# A helical minibinder against a nucleotidyltransferase domain protein

The starting design is an 81-residue helical minibinder that rests its first, second and fourth helices, plus one loop, against a nucleotidyltransferase domain protein from Candidatus Methanofastidiosa. All structures and binding effects here are computed, not measured.

Target: MNSKSIDLIPNKKLTKFCKDNHIKKMSLFGSALTDSFNSESDIDLLVEFEEGQTPGIFKILEMEEEISSLLEGRKVDLRTPKDISRYFRVQVIESSEVLYAQS

Starting design: QSVVDQFVEQLKKFGGERVMRKVKDRVEAALEDGDLAELFKRSGLDADNLAYKVELEVLRNGGRELSEEELAALARRILRQ

Structure prediction before any mutation:
Amino acid sequence: MNSKSIDLIPNKKLTKFCKDNHIKKMSLFGSALTDSFNSESDIDLLVEFEEGQTPGIFKILEMEEEISSLLEGRKVDLRTPKDISRYFRVQVIESSEVLYAQS
Amino acid sequence: QSVVDQFVEQLKKFGGERVMRKVKDRVEAALEDGDLAELFKRSGLDADNLAYKVELEVLRNGGRELSEEELAALARRILRQ
């Protein structure tokens, strides 16, 4: 266990959130994986939903608020793979750090 | 109208800039598909108007994201206007 990101969200609360929202995988990406990451940095999360469960933007915004409250008000940006440019998508997924995945 | 009221309520809740940025990011990524981009380019809609129409259609679809087929159907419907 060597990632600063693992300490950001309590495992039990994250697991419940993902199950409640039909999320099959949640990963950390972007600035959180860099040496410049600090307590004021925004949190970029990549979320894969169960088939047929991907919500529209307003539900995504609600989820950002819920996760933000778990992170003491830090700003959260939730994206799905389809929200990432197809030219960078594979790179983003391959470099991301998995926080939750269904078994 | 009911869908428009729902959209306005969400703009008030989250702020228009935040909502539109999210919608435009999703639409811009979808438009990297050249066939979809060409259909919507023919419509003459600017990015804000396109994002608005896409999100209204999402709301009509029960709040779930649109498939590529549904986006293409929306584009074709707009072109018939």
């Amino acid at each position: 266990m060597n990632s600063k990101s693992i300490d950001l969200i309590p495992n039990k609360k994250l697991t419940k959130f993902c199950k409640d929202n039909h999320i099959k995988k949640m990963s950390l990406f972007g600035s959180a994986l860099t040496d410049s990451f600090n307590s004021e940095s925004d949190i970029d999360l990549l979320v894969e939903f169960e088939e047929g469960q991907t919500p529209g933007i307003f539900k995504i915004l609600e989820m950002e608020e819920e996760i933000s409250s778990l992170l003491e008000g830090r700003k959260v940006d939730l994206r799905t793979p389809k929200d990432i440019s197809r030219y960078f998508r594979v790179q983003v997924i391959e470099s991301s750090e998995v926080l939750y995945a269904q078994s | 109208q009911s869908v428009v009221d729902q959209f306005v309520e969400q703009l008030k809740k989250f702020g228009g800039e935040r909502v539109m940025r999210k919608v435009k990011d999703r639409v811009e990524a979808a438009l990297e598909d050249g066939d979809l981009a060409e259909l919507f380019k023919r419509s003459g809609l600017d990015a804000d108007n396109l994002a608005y129409k896409v999100e209204l259609e999402v709301l009509r679809n029960g709040g779930r994201e649109l498939s590529e087929e549904e986006l293409a159907a929306l584009a074709r419907r707009i072109l018939r206007q």

The interface centres on the target's hydrophobic I57, F58 and L61, covered by binder residues including F7, F14, V19, V23 and L59. Beside them, binder K13, R18 and K22 pair with an acidic rim formed by target E62, E64, E65 and D77. Helix 2 continues to the target's D83–Y87 loop segment, while binder G63 and E65 make backbone hydrogen bonds to target G56 and T54. Each round makes substitutions in the template, the best design so far.

## The periphery and the charged rim

Round 1 combines G15A and L79M, and the result is a far poorer predicted binder, with no reliable placement on the target. Neither original residue makes a steady contact. G15 lies between helices 1 and 2, where the turn may need glycine's flexibility, but the helix 5 substitution could also be responsible.

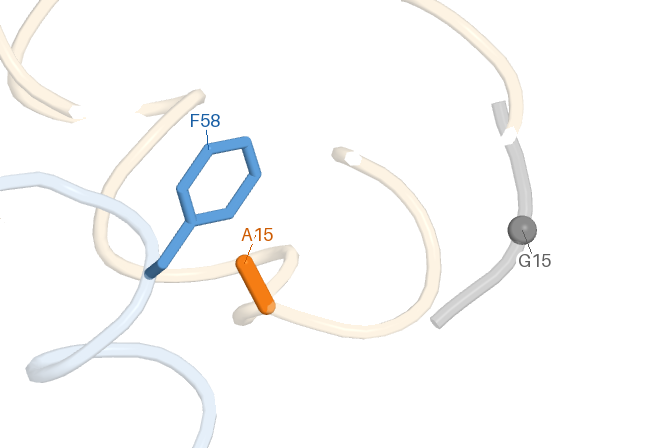
G15A laid onto the earlier pose near target F58, with the old residue gray, the new one orange and the target blue. Dashes in these pictures mark polar contacts in a single prediction; a bond that most other predictions lack is treated as absent in the text.

Round 2 makes E68Q alone and gives a better predicted binder, which becomes the template. This helix 5 position has no steady target contact before or after, so the contacts do not explain the gain.

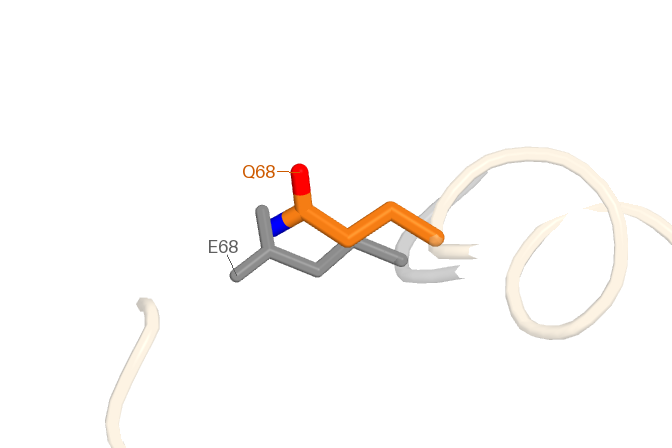
E68Q, with no target residue near enough to draw.

With D25R and E65D, round 3 yields a better predicted binder, and both are kept. On helix 2, D25 paired with target R79; arginine instead reaches target D77, still lying against R79 despite their like charges. In the loop, D65 keeps the backbone bond to target T54 and exchanges an unfavorable approach to target D83 for a salt bridge with K82, which also bonds to the backbone of binder L66. Either new pairing could account for the gain.

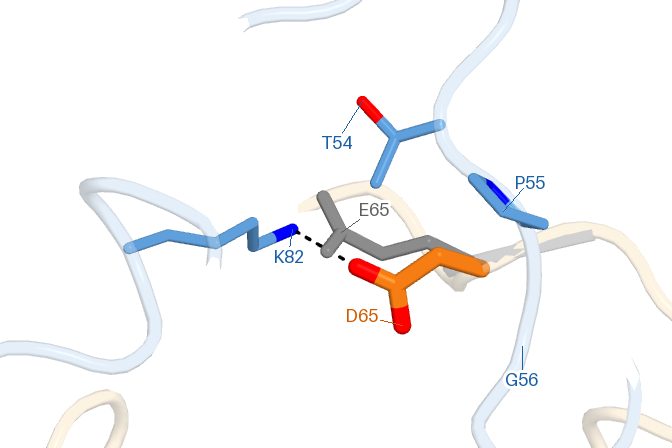
E65D beside target T54, P55, G56 and K82.

## Around the hydrophobic patch

Round 4 introduces F14R and E55K, making a much poorer predicted binder. On helix 1, F14 lay against target L61 and E62, whereas arginine offers only a salt bridge to E62. On helix 4, K55 loses the glutamate's contact with target F58, and the binder shifts. Lost hydrophobic cover is a plausible cause, though the two substitutions cannot be separated.

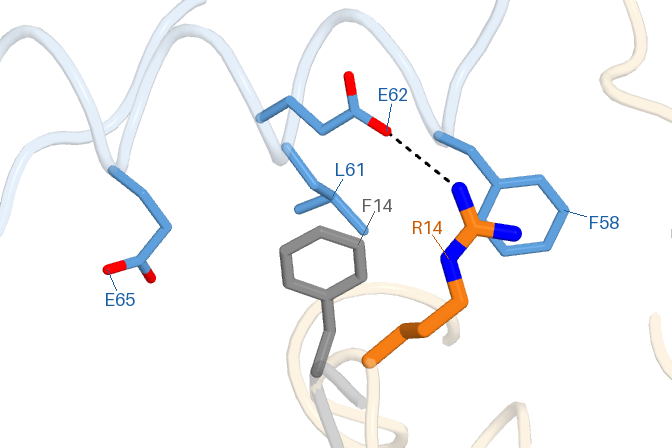
F14R among target F58, L61, E62 and E65.

V23M and K41R, in round 5, give a better predicted binder and join the template. Methionine on helix 2 touches target I57 as valine did, while position 41 on helix 3 stays out of contact. Binder F14 now also reaches target F58, and binder R26 moves from target I57 to K82. The longer side chain may fit the patch better, but K41R could contribute too.

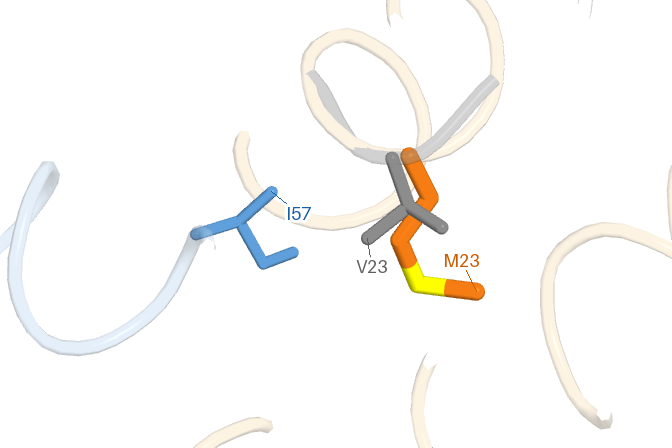
V23M against target I57.

Round 6 tries Q10K, and predicted binding is essentially unchanged. Lysine on helix 1 retains the contact with target F58 and adds a salt bridge to E62, while binder E32 loses a backbone hydrogen bond to target R86. Exposed salt bridges often earn little, since water already solvates both partners.

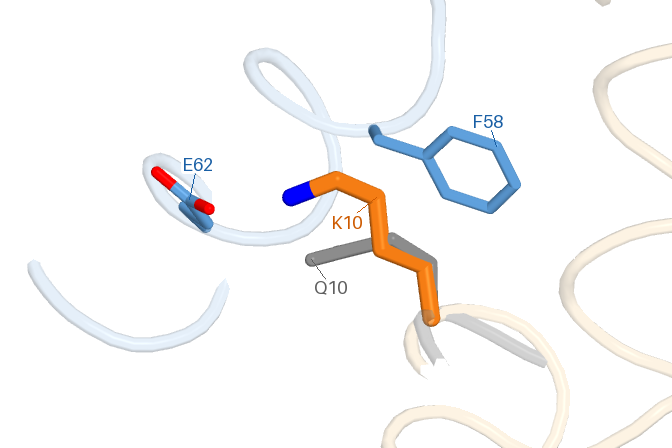
Q10K with target F58 and E62.

The round 7 variant, Q10D with E55V, is a far poorer predicted binder. Aspartate still touches target F58, but valine loses the contact E55 makes with target I57 in this template, and binder G63 loses its bond to target G56. An acid near the acidic rim may be unwelcome, although its effect is not isolated.

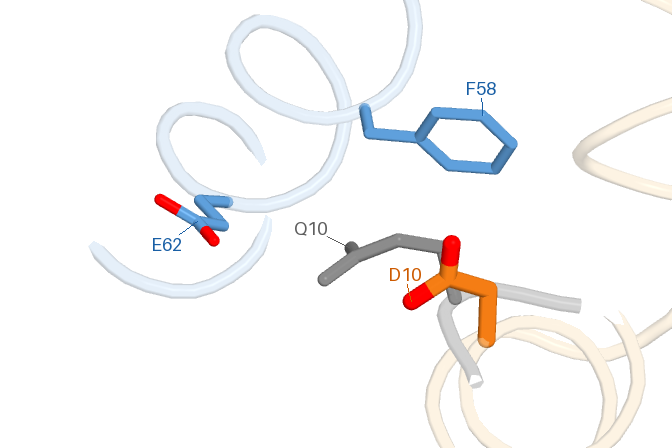
Q10D with target F58 and E62.

## Along helix 2

In round 8, R26F alone produces a far poorer predicted binder. Arginine lay against target K82 despite the shared charge; phenylalanine settles against target I57 and D83. The pose shifts, separating binder K22, E55 and G63 from target L61, I57 and G56, respectively. The ring seems to gain its packing at the expense of the surrounding fit.

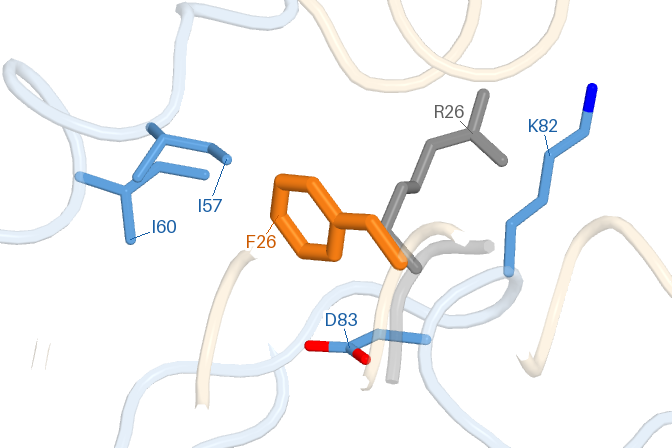
R26F among target I57, I60, K82 and D83.

Round 9 pairs R18A with R26N and gives a much poorer predicted binder. R18 covered target L61 and bridged to both E64 and E65, whereas alanine only grazes L61. N26 leaves target K82 and scarcely reaches I57 and D83. The binder shifts, and its loop trades the original backbone bonds for others. Losing two salt bridges probably hurts, but replacing R26 can be costly by itself.

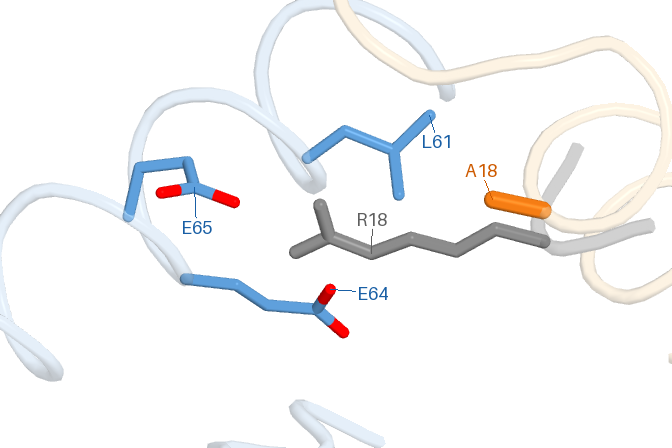
R18A facing target L61, E64 and E65.

R25Y and A29E make the round 10 design a poorer predicted binder. Tyrosine hydrogen-bonds to target R79 and touches D83, but gives up the D77 salt bridge. A29 sat against target D83, while glutamate merely brushes K82, and binder E32 loses its hold on target S85 and Y87. A larger, acidic residue may suit the space beside D83 badly.

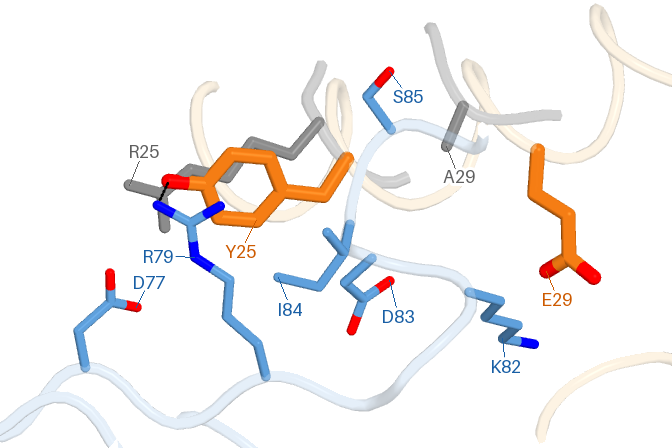
R25Y and A29E with target D77, R79 and K82 through S85.

## Helix 1 and the loop after helix 4

Round 11, with V4A and Q10R, gives neither a better nor a poorer predicted binder, so the template stays. Position 4 has no steady contact in either form, and R10 lies against target F58 as glutamine did.

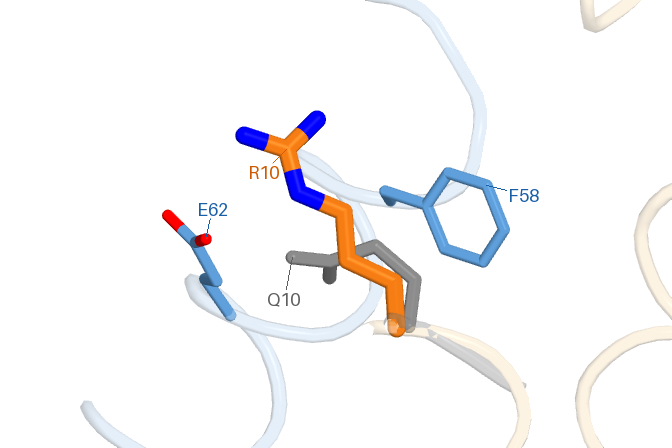
Q10R with target F58 and E62.

E55T and G63M leave predicted binding about level in round 12, and neither is kept. Their respective contacts with target I57 and G56 disappear, as do those of binder D65 with target T54 and K82. New salt bridges may compensate, joining binder R26, D33 and D35 to target D83, R89 and K82.

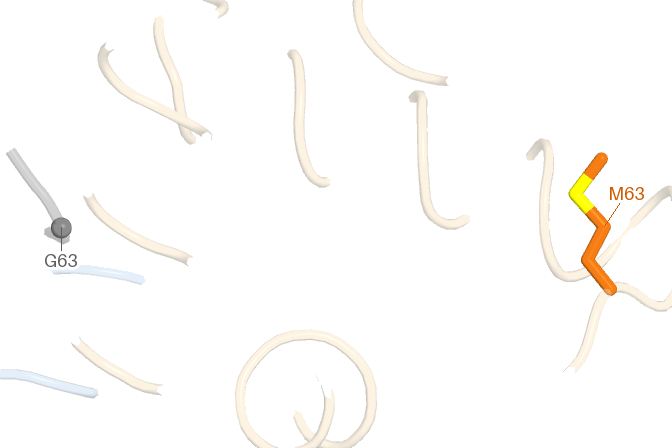
G63M with the old binder laid onto the new pose and no target residue near enough to draw.

## From the central patch to the target's S85–Y87 loop

Round 13 brings F14M and A29K, and this is a far poorer predicted binder. F14 had covered target F58, L61 and E62, and A29 had fitted against target D83. The variant has no dependable pose, so lost aromatic packing and crowding at position 29 remain guesses.

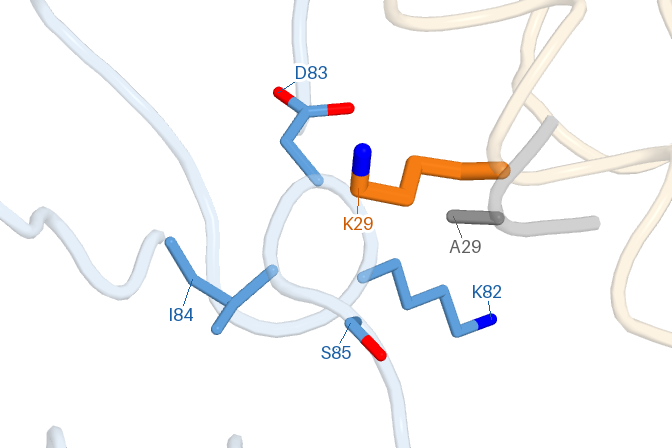
A29K near target K82, D83, I84 and S85.

From Q10Y and V19R in round 14 comes a much poorer predicted binder, which cannot be placed with confidence. Both original residues touched target F58. Burying arginine's charge where valine met the hydrophobic patch is a likely problem, though tyrosine's bulk may matter as well.

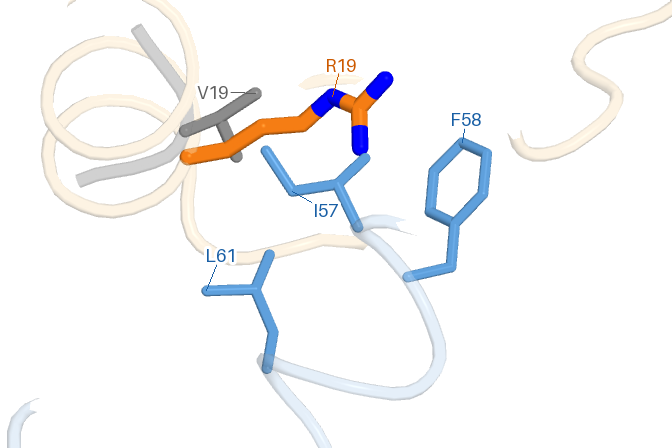
V19R near target I57, F58 and L61.

Round 15 tests R25N with E55S; the variant is a far poorer predicted binder. Asparagine loses the salt bridge to target D77 and hardly reaches R79, while serine gives up target I57. The pose shifts, and binder F14 slips off target F58. Since E55T was tolerated in round 12, suspicion leans toward position 25, without proof.

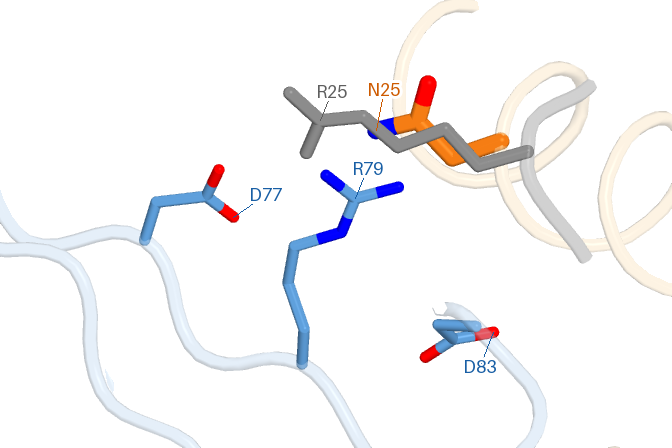
R25N with target D77, R79 and D83.

In round 16, K13H and E32Y together make a much poorer predicted binder. K13 only brushed target E62 in the template, and histidine hydrogen-bonds to target E65. Y32 still lies along target S85–Y87 but loses glutamate's hydrogen bonds to S85 and the R86 backbone, and binder R26 and D65 both release target K82. These polar losses may outweigh the new bond.

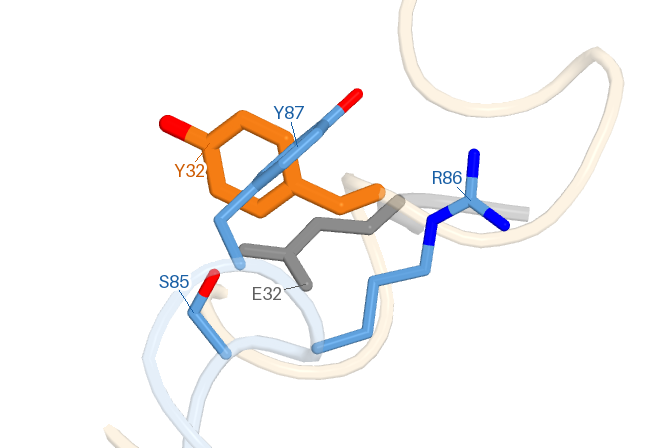
E32Y against target S85, R86 and Y87.

## The whole interface

The best design is the round 5 template, carrying V23M, D25R, K41R, E65D and E68Q. It is a far better predicted binder than the start, with a confidently modelled interface.

Final design: QSVVDQFVEQLKKFGGERVMRKMKRRVEAALEDGDLAELFRRSGLDADNLAYKVELEVLRNGGRDLSQEELAALARRILRQ

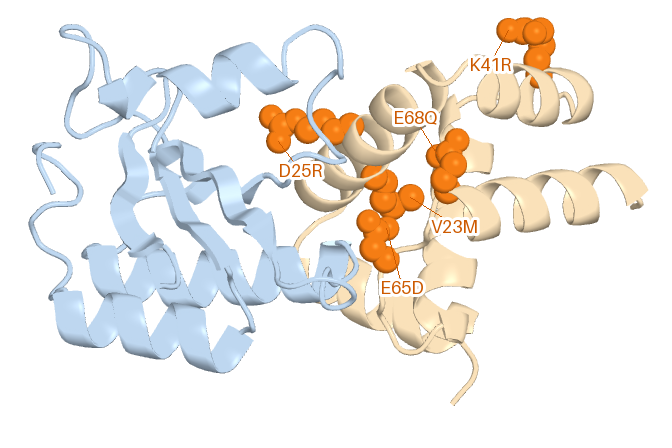
The final complex, with the target pale blue, the binder pale orange and side chains that differ from the start as orange spheres.

The predictions favor hydrophobic cover for target I57, F58 and L61, supplied by binder F7, F14, V19, M23 and L59. Around it, they favor long basic side chains at binder positions 18, 22 and 25, reaching target E64, E65 and D77. The preferred design also keeps arginine at 26, a small residue at 29, glutamate at 32 to hydrogen-bond with the target's S85–R86 segment, and aspartate at 65 beside target K82. Binder position 10 accepts glutamine, lysine or arginine about equally.

The clearest thing to avoid is phenylalanine at binder position 26. On the weaker evidence of paired substitutions, the predictions also disfavor charge at 14 or 19, an acid at 10, short side chains at 18 or 25, large charged ones at 29, tyrosine at 32, and replacing the loop glycine at 15.